Student: The site has an aspartate on a strand, right next to a glutamate. What protein offers this acidic patch, and what starts out facing it?

Tutor: The target is phosphoglycolate phosphatase, and the binder is a helical minibinder of 93 residues. Every structure and binding change here is computed from modelled interfaces, not measured.

Student: The target sequence is MYTTYLFDLDGTLTDPKEGIVNSVLYALKKVGIEELHISELDSFIGPPIQQSFVERYNMNEGEVERAVFYFREYLKQRGLLENNIYEGIPILLKQLKDTGNRLFIATSKPTIFAEQVIEYFQLTNYFEDIIGSNLDGTRIKKEEIIAHILQTNEELNKEEIVMIGDRKHDIIGANQNGIASIGVLYGYGSETELTEVGATHIAIDVKELHHLCLENSLIKK

The starting binder is MTEDERLRAELLEVARELAAEGNEHFPRFYEEVAVFGKDAPAELLYRGYERMVLLASRRAARSGSSIGSRRAQELIAEIREIAERLVRLARAR

Folding the sequences together gives this model.
């Protein structure tokens, strides 16, 4: 039973595919890489962007730094708004907030970029805080982001906190901080990836996520 | 330098001074202005100010404190005025 809800952003609240893929393609062009298999770039949605550049293109630190610079250049110009909200999410957030629950964003996206996305969709009022990574590349792992929320909100009861996300790193980050998790299947992770790392609950779609949240809410009206 | 560019430079300077005050949302606003403030539409900068005040106020309320010192409150008022002028200037064009 929960009183506090931590949400991943990309692949959980919003579908950033267009913006992320376009930002990656822009960065690759700037650093002289031609990507021939654009459909494989979905793998960039969720994990820290630095890790994705290393994994797919074997970039060293200097190459990653330059690619990330151009990736962010496109993001701040266009990519953050090449984005869509999943149907039903605003209703879920409103109902959780109206019943007195505490809501946070916990994302690998840099905080100031996540704030822009949430503002664009007019959702800022629902969240007590929006916590992402630092622009300098620190605090990029989900477990560090969740730990920051817990450390700056020490009055929260861990047994009443749930992390909601679509990728395995959301579940792993929750487990490492001793909190529950809901793996969602409508984003970019597989059911296998979420269940193998021990998701507490699985939700097939936003409708089922909404039911799970209401059923497991501890707060009485 | 246009009036718009001058106001955006002033916004950055005031935000930098506010970032030294004791609420974690102040340096986030400064970073937002530093990254976006040259090119963002004026209305998005105004909403950034509103978001900073909202989140900083929620943080302070949870701690049983004010949003910040008297100096911080003066700087926030300056930021509001600059952001409002940017919006008016943008709408007049």
């Amino acid at each position: 039973m929960y009183t506090t809800y931590l949400f991943d952003l990309d692949g959980t609240l919003t579908d950033p595919k267009e913006g992320i893929v376009n930002s990656v393609l822009y960065a690759l062009k700037k650093v002289g890489i031609e990507e021939l298999h654009i459909s494989e770039l979905d793998s960039f949605i969720g994990p820290p962007i630095q890790q994705s550049f290393v994994e797919r293109y074997n970039m060293n630190e200097g190459e990653v730094e330059r690619a990330v610079f151009y990736f962010r250049e496109y993001l701040k110009q266009r990519g953050l708004l090449e984005n869509n909200i999943y149907e039903g999410i605003p209703i879920l957030l409103k109902q959780l907030k109206d019943t007195g629950n505490r809501l946070f964003i916990a994302t690998s996206k840099p905080t100031i970029f996540a704030e822009q996305v949430i503002e664009y969709f007019q959702l800022t009022n629902y969240f007590e805080d929006i916590i992402g990574s630092n622009l300098d590349g620190t605090r990029i792992k989900k477990e560090e982001i969740i730990a920051h929320i817990l450390q700056t909100n020490e009055e929260l009861n861990k047994e009443e906190i749930v992390m909601i996300g679509d990728r395995k790193h959301d579940i792993i980050g929750a487990n490492q901080n001793g909190i529950a998790s809901i793996g969602v299947l409508y984003g970019y992770g597989s059911e296998t990836e979420l269940t193998e790392v021990g998701a507490t609950h699985i939700a097939i779609d936003v409708k089922e996520l909404h039911h799970l949240c209401l059923e497991n809410s501890l707060i009485k009206k | 330098m246009t009036e718009d560019e001058r106001l955006r430079a002033e916004l950055l300077e005031v935000a930098r001074e506010l970032a030294a005050e004791g609420n974690e949302h102040f340096p986030r606003f400064y970073e937002e202005v530093a990254v976006f403030g040259k090119d963002a539409p004026a209305e998005l900068l105004y909403r950034g100010y509103e978001r900073m005040v909202l989140l900083a106020s929620r943080r302070a309320a949870r701690s049983g404190s004010s949003i910040g010192s008297r100096r911080a409150q003066e700087l926030i008022a300056e930021i509001r005025e600059i952001a409002e002028r940017l919006v008016r200037l943008a709408r007049a064009r």

Substitutions are always in the binder. The first candidate is arginine 28 to lysine. On the second helix, Arg28 forms salt bridges with the target's Glu115 and Asp129, rests on Thr111 and hydrogen-bonds to the Ile130 backbone. If I can only afford better binding, does this qualify?

Tutor: It doesn't; predicted binding falls sharply, and no reliable pose emerges. Lysine keeps the charge, but its single amino group probably cannot span the partners that arginine's broad guanidinium reaches.

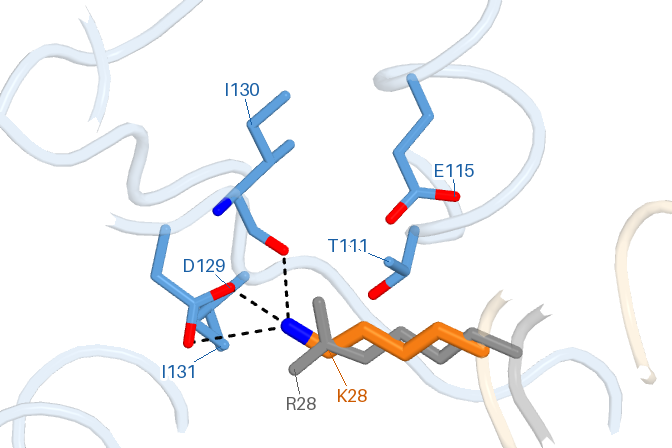
Arginine 28 to lysine near the target's Glu115, Asp129 and Ile130, with the old side chain gray, the new one orange and target residues blue. Each close-up shows one of several predicted models, with close polar atoms joined by dashes; the text counts only contacts that most of the models share.

Student: On the third helix, Arg51 lies against the target's Glu115 and Thr124 and pairs with Glu119. Is arginine 51 to asparagine a neutral change?

Tutor: No, it's predicted to be very detrimental, leaving the placement uncertain. Asparagine likely lacks both the reach and the charge for these glutamates.

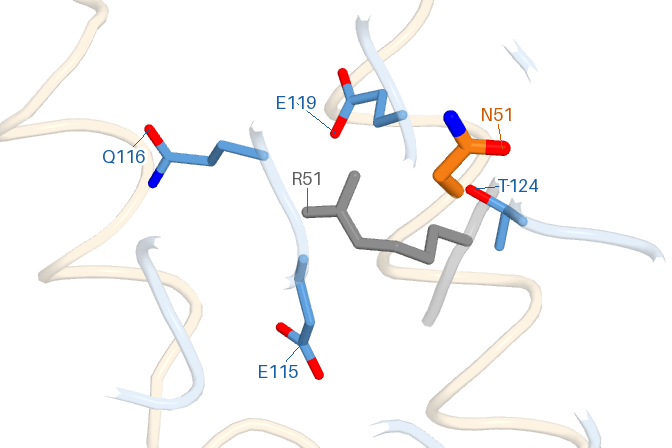
Arginine 51 to asparagine beside the target's Glu115, Glu119 and Thr124.

Student: Is binding gained or reduced with histidine 25 to aspartate plus arginine 28 to methionine? His25 only grazes the target's Asp129, while Arg28 pairs with it.

Tutor: Greatly reduced in the model, with no dependable pose. Adding an acid and removing a positive charge could each hurt near Asp129, and their effects can't be separated.

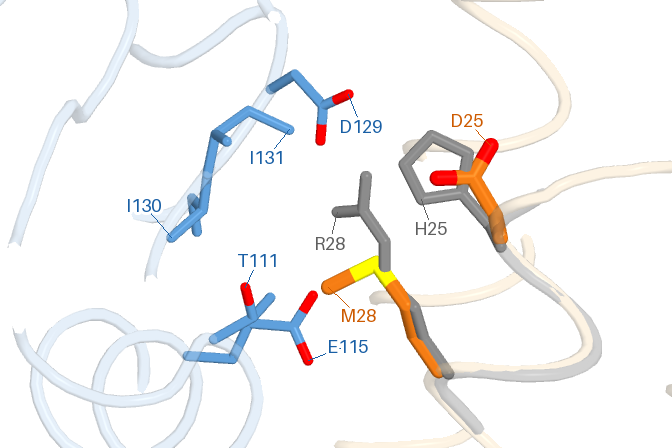
Histidine 25 to aspartate and arginine 28 to methionine, overlaid on the earlier pose near the target's Glu115 and Asp129.

Student: The binder's Glu31 rests on the target's Ile112 and Leu135. Does glutamate 31 to alanine make the cut?

Tutor: It doesn't; predicted binding goes down. Alanine just brushes Ile112, suggesting that glutamate's carbon stem gives useful cover to these hydrophobic residues.

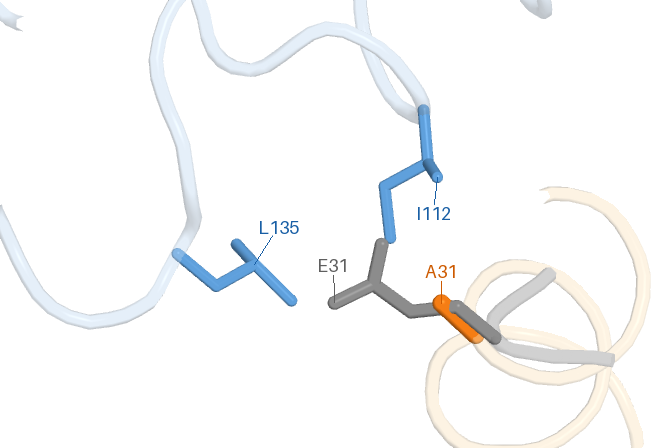
Glutamate 31 to alanine beside the target's Ile112 and Leu135.

Student: Is glutamate 31 to asparagine, against those same residues, neutral?

Tutor: No, the prediction is far worse, and the binder has no convincing placement. Asparagine is also shorter than glutamate, and may put a polar amide where the hydrophobic surface prefers carbon.

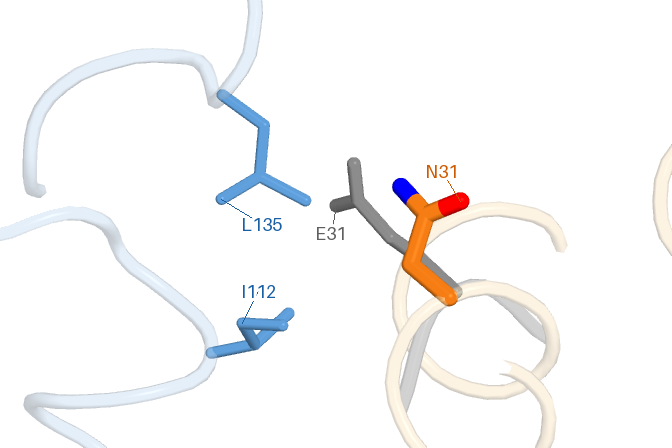
Glutamate 31 to asparagine near the target's Ile112 and Leu135.

Student: What about histidine 25 to asparagine alone, given that light touch on the target's Asp129? Gained or reduced?

Tutor: Predicted binding is heavily reduced, with no trustworthy pose. So faint a contact doesn't explain so large a loss.

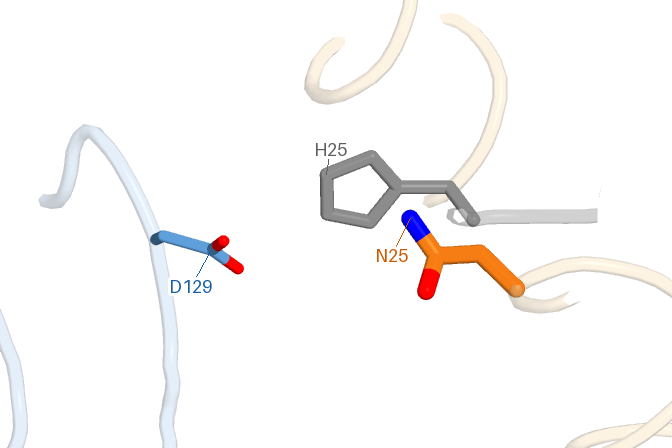
Histidine 25 to asparagine, overlaid on the earlier pose by the target's Asp129.

Student: Leu54 sits against the target's Asn125, and Arg59 hydrogen-bonds to the backbone of its Thr152. Is leucine 54 to valine with arginine 59 to glutamine worth paying for?

Tutor: No; modelled binding drops steeply and the pose is unresolved. Both side chains get shorter, and valine suits helices less well, so either could be responsible.

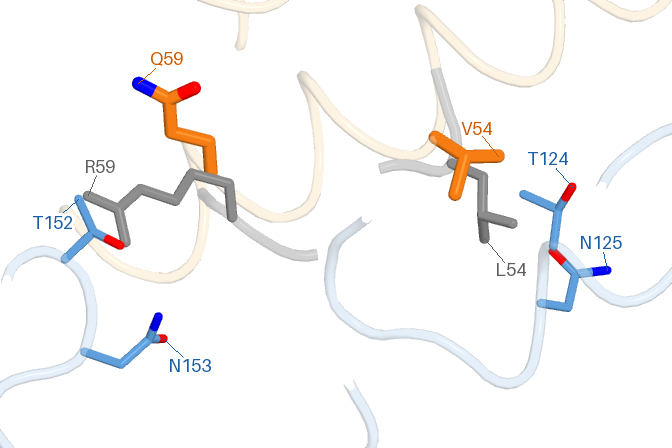
Leucine 54 to valine and arginine 59 to glutamine near the target's Asn125 and Thr152.

Student: Another candidate combines arginine 28 to lysine with leucine 55 to histidine. Arg28 bridges the target's acids, and Leu55 skims its Glu115, Phe127, Glu128 and Asp129. Is that neutral?

Tutor: No, it's strongly detrimental in the prediction, without a credible pose. Lys28 does that alone, so we learn little about His55. The starting design remains the current lead.

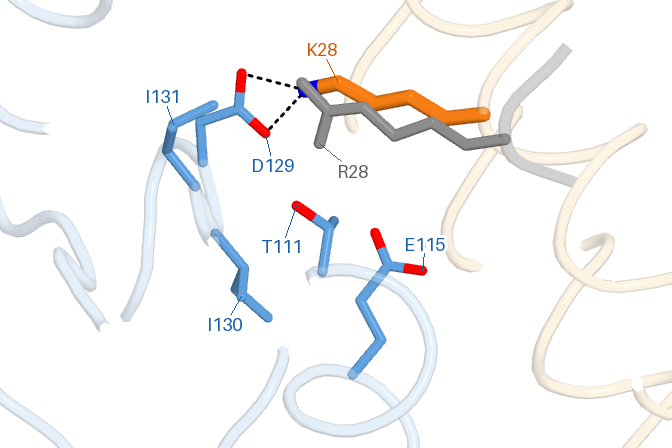
Arginine 28 to lysine among the target's Thr111, Glu115, Asp129 and Ile130.

Student: Which way does binding go with histidine 25 to lysine and arginine 47 to methionine? His25 is at the edge of the target's Asp129, and Arg47 leans on its Glu119.

Tutor: Down, the model says. Lys25 forms a salt bridge with Asp129 and Met47 still leans on Glu119, but the binder's Arg59 loses its bond to Thr152. Removing a positive charge near Glu119 may matter, though neither substitution is isolated.

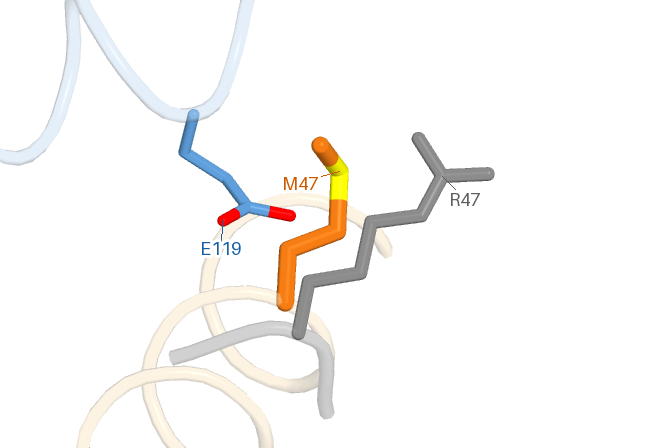
Arginine 47 to methionine against the target's Glu119.

Student: Does leucine 55 to phenylalanine fit my budget? Leu55 makes only glancing contact with the target around Glu128 and Asp129.

Tutor: It does; predicted binding rises greatly, and this becomes the current lead. The ring settles against the target's Thr124, Glu128, Asp129 and Ile130, probably filling space that leucine leaves open. The binder's Glu24 and His25 also gain hydrogen bonds, to His148 and Asp129 respectively.

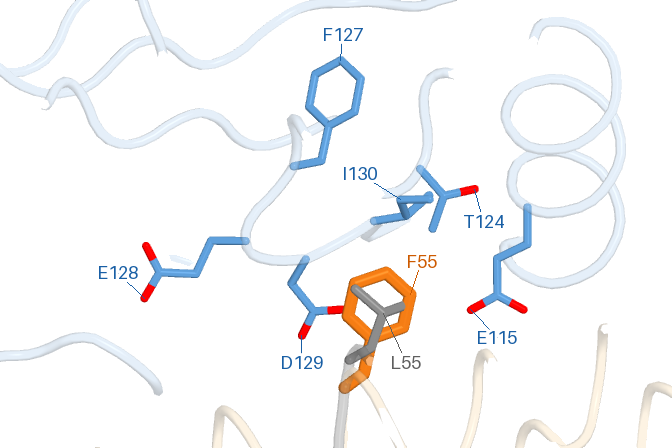
Leucine 55 to phenylalanine among the target's Thr124, Glu128, Asp129 and Ile130.

Student: In the current lead, Phe55 occupies that spot and Leu44 lies on the target's Gln116. Is leucine 44 to asparagine with phenylalanine 55 to asparagine neutral?

Tutor: No, it's computed to be much worse. Neither asparagine keeps a stable contact, and the binder's His25 and Val35 lose hydrogen bonds. Losing the ring is a plausible cause, but position 44 may contribute.

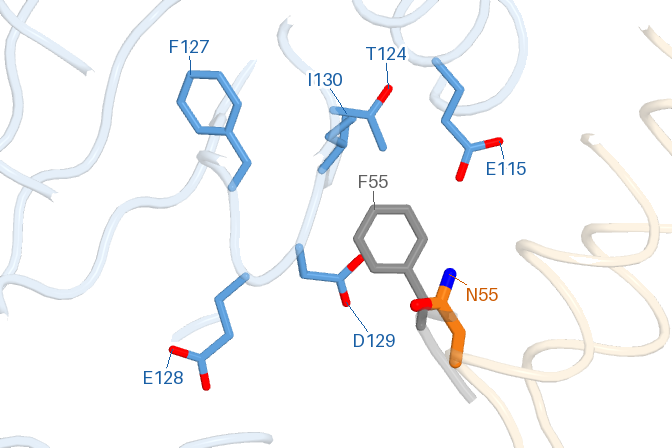
Phenylalanine 55 to asparagine near the target's Thr124, Asp129 and Ile130.

Student: Val35 touches the target's Ile112 and has a backbone hydrogen bond with its Lys76. Is binding gained or reduced with valine 35 to arginine?

Tutor: Sharply reduced, by prediction. Arginine lies against Leu135 instead, and the binder's Glu32 and Phe36 lose hold of Gln116, although its Arg62 gains a salt bridge to Glu155. A long, charged side chain probably fits poorly by Ile112 and the positive Lys76.

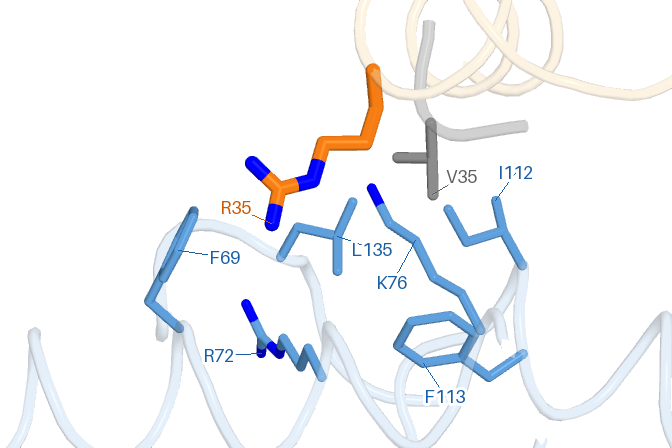
Valine 35 to arginine near the target's Lys76, Ile112 and Leu135.

Student: Does glutamate 17 to arginine with leucine 44 to glutamine earn a place? Glu17, on the first helix, has no lasting target contact, while Leu44 rests on the target's Gln116.

Tutor: It does; predicted binding goes up, and both substitutions join Phe55 in the current lead. Gln44 hydrogen-bonds to Gln116, a natural pairing of amides. Arg17 makes no consistent contact, but it could help through overall charge, so the credit can't be assigned.

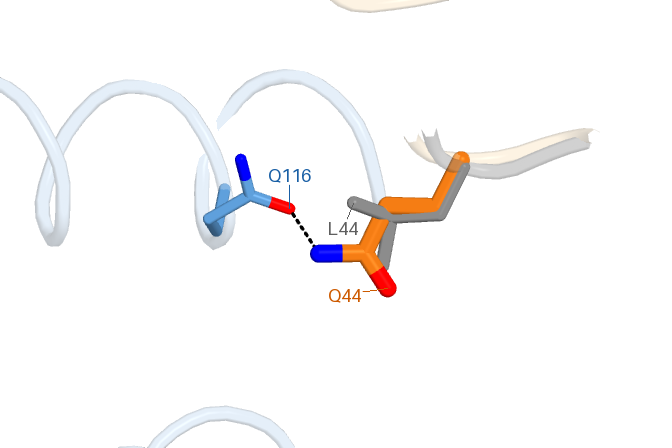
Leucine 44 to glutamine beside the target's Gln116.

Student: Is phenylalanine 55 to tyrosine neutral, with that ring nestled on the target's Thr124, Glu128, Asp129 and Ile130?

Tutor: No, it's detrimental in the model. Tyrosine adds a hydrogen bond to the Thr124 backbone but no longer lies against Asp129. Accommodating the hydroxyl may shift the ring from its better fit.

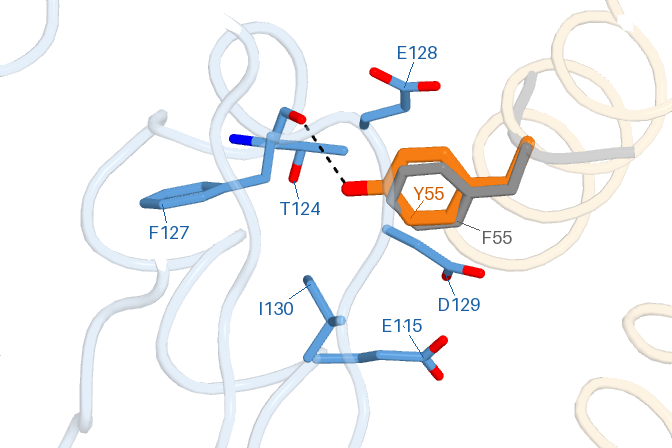
Phenylalanine 55 to tyrosine near the target's Thr124, Asp129 and Ile130.

Student: The binder's Phe36 presses on the target's Lys76, Phe113 and Gln116. Does phenylalanine 36 to methionine gain binding or reduce it?

Tutor: It reduces predicted binding. Methionine keeps only Lys76, and the binder's Glu32 loses its bond to Gln116, though Val35 now reaches Phe113. A flexible chain likely covers this patch less well than a flat ring.

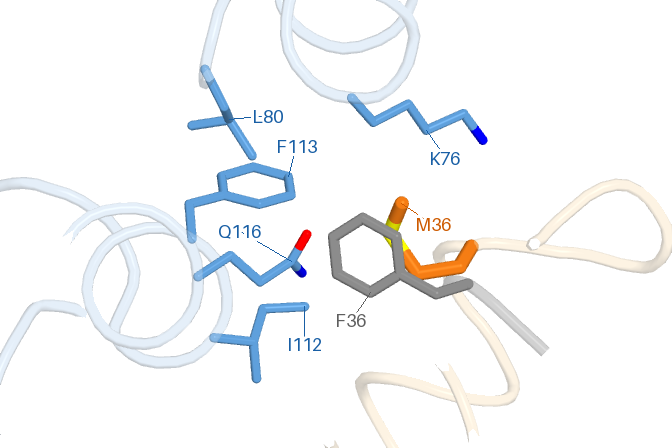
Phenylalanine 36 to methionine beside the target's Lys76, Phe113 and Gln116.

Student: Would I spend on glutamate 24 to aspartate with arginine 58 to phenylalanine? Glu24 bonds to the target's His148, and Arg58 to the backbone of its Asn125 and Phe127. Each also sits near a like charge, Asp129 and Lys97 respectively.

Tutor: You wouldn't; expected binding falls a long way. Asp24 merely brushes Thr152, and Phe58 rests on Glu128. The lost hydrogen bonds seem to outweigh any relief from repulsion, though we can't say which matter most.

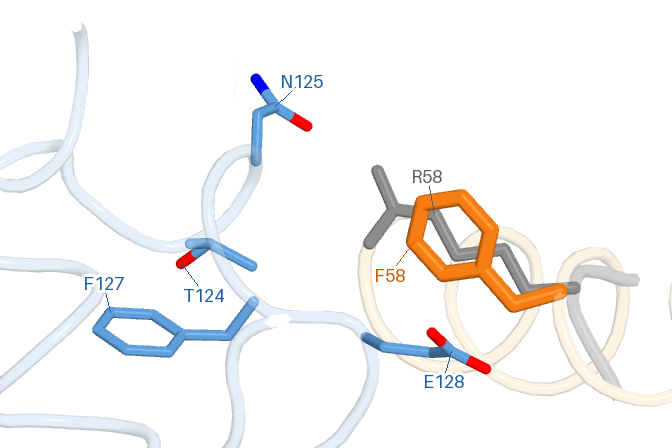
Arginine 58 to phenylalanine near the target's Asn125, Phe127 and Glu128.

Student: Is leucine 54 to valine with arginine 59 to leucine neutral? In the current lead, Leu54 lightly touches the target's Thr124 and Asn125, and Arg59 bonds to the Thr152 backbone.

Tutor: No, it's predicted to be far worse. Neither new residue holds a contact, while the binder's Phe55 slips off Thr124 and Arg58 loses Asn125. Both candidates with Val54 fare badly, but both also remove Arg59, so the cause stays open.

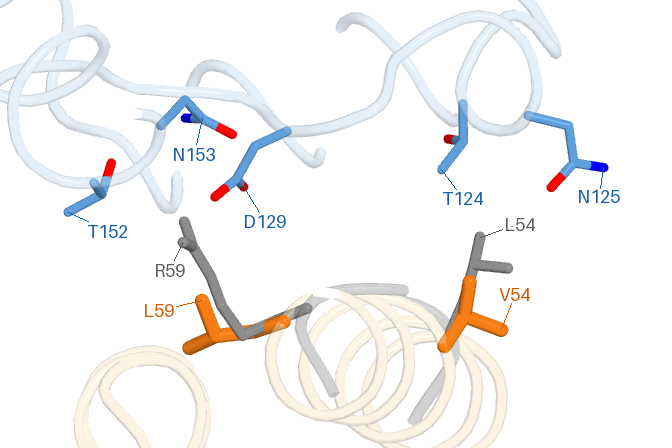
Leucine 54 to valine and arginine 59 to leucine near the target's Thr124, Asn125 and Thr152.

Student: Is binding gained or reduced with glutamate 31 to glycine and phenylalanine 55 to arginine? Glu31 covers the target's Leu135, and Phe55 sits against its Thr124 and Glu128 through Ile130.

Tutor: Greatly reduced in the prediction. Arg55 forms salt bridges with Glu115 and Asp129, but Gly31 scarcely reaches Ile112 and the binder's His25 loses its bond to Asp129. Glycine may also loosen the helix, so arginine can't be blamed alone.

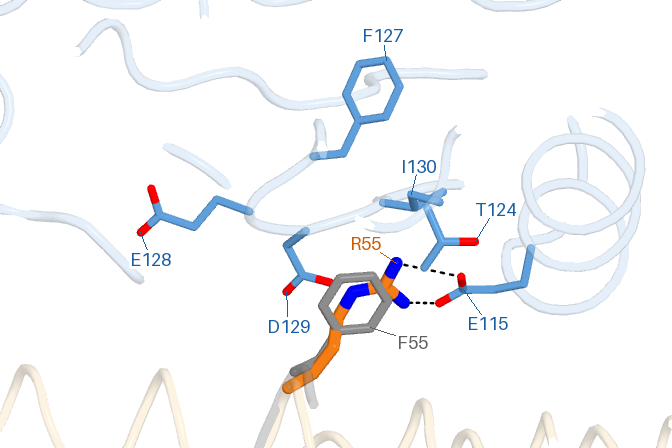
Phenylalanine 55 to arginine among the target's Glu115, Asp129 and Ile130.

Student: Which design is best overall?

Tutor: The one carrying leucine 55 to phenylalanine, glutamate 17 to arginine and leucine 44 to glutamine. It is predicted to bind far better than the start, with a confidently modelled interface. Its sequence is MTEDERLRAELLEVARRLAAEGNEHFPRFYEEVAVFGKDAPAEQLYRGYERMVLFASRRAARSGSSIGSRRAQELIAEIREIAERLVRLARAR

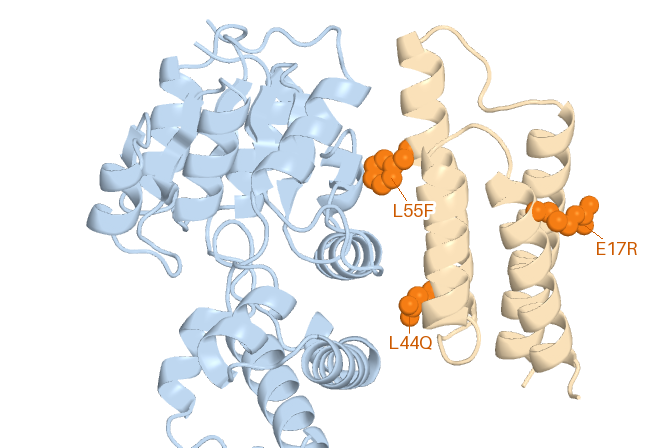
The final complex, with the target pale blue, the binder pale orange and side chains that differ from the start as orange spheres.

Student: So what does this target want from a binder?

Tutor: The predictions favor arginines at binder positions 28 and 51, facing the target's Glu115, Glu119 and Asp129. They favor phenylalanine at 55, against Thr124 and Ile130, and at 36, against Phe113. Histidine suits 25, glutamate's length suits 31, and compact valine suits 35. Evidence from paired substitutions, which is less certain, supports Arg17, Glu24, Gln44, Arg47, Leu54, Arg58 and Arg59.

They disfavor lysine for Arg28, shorter side chains at 31 or 51, a bulky positive residue at 35, and replacing either phenylalanine. A new salt bridge or hydrogen bond is not enough by itself: several candidates gain one and are still predicted to bind worse, each giving up existing contacts along the way.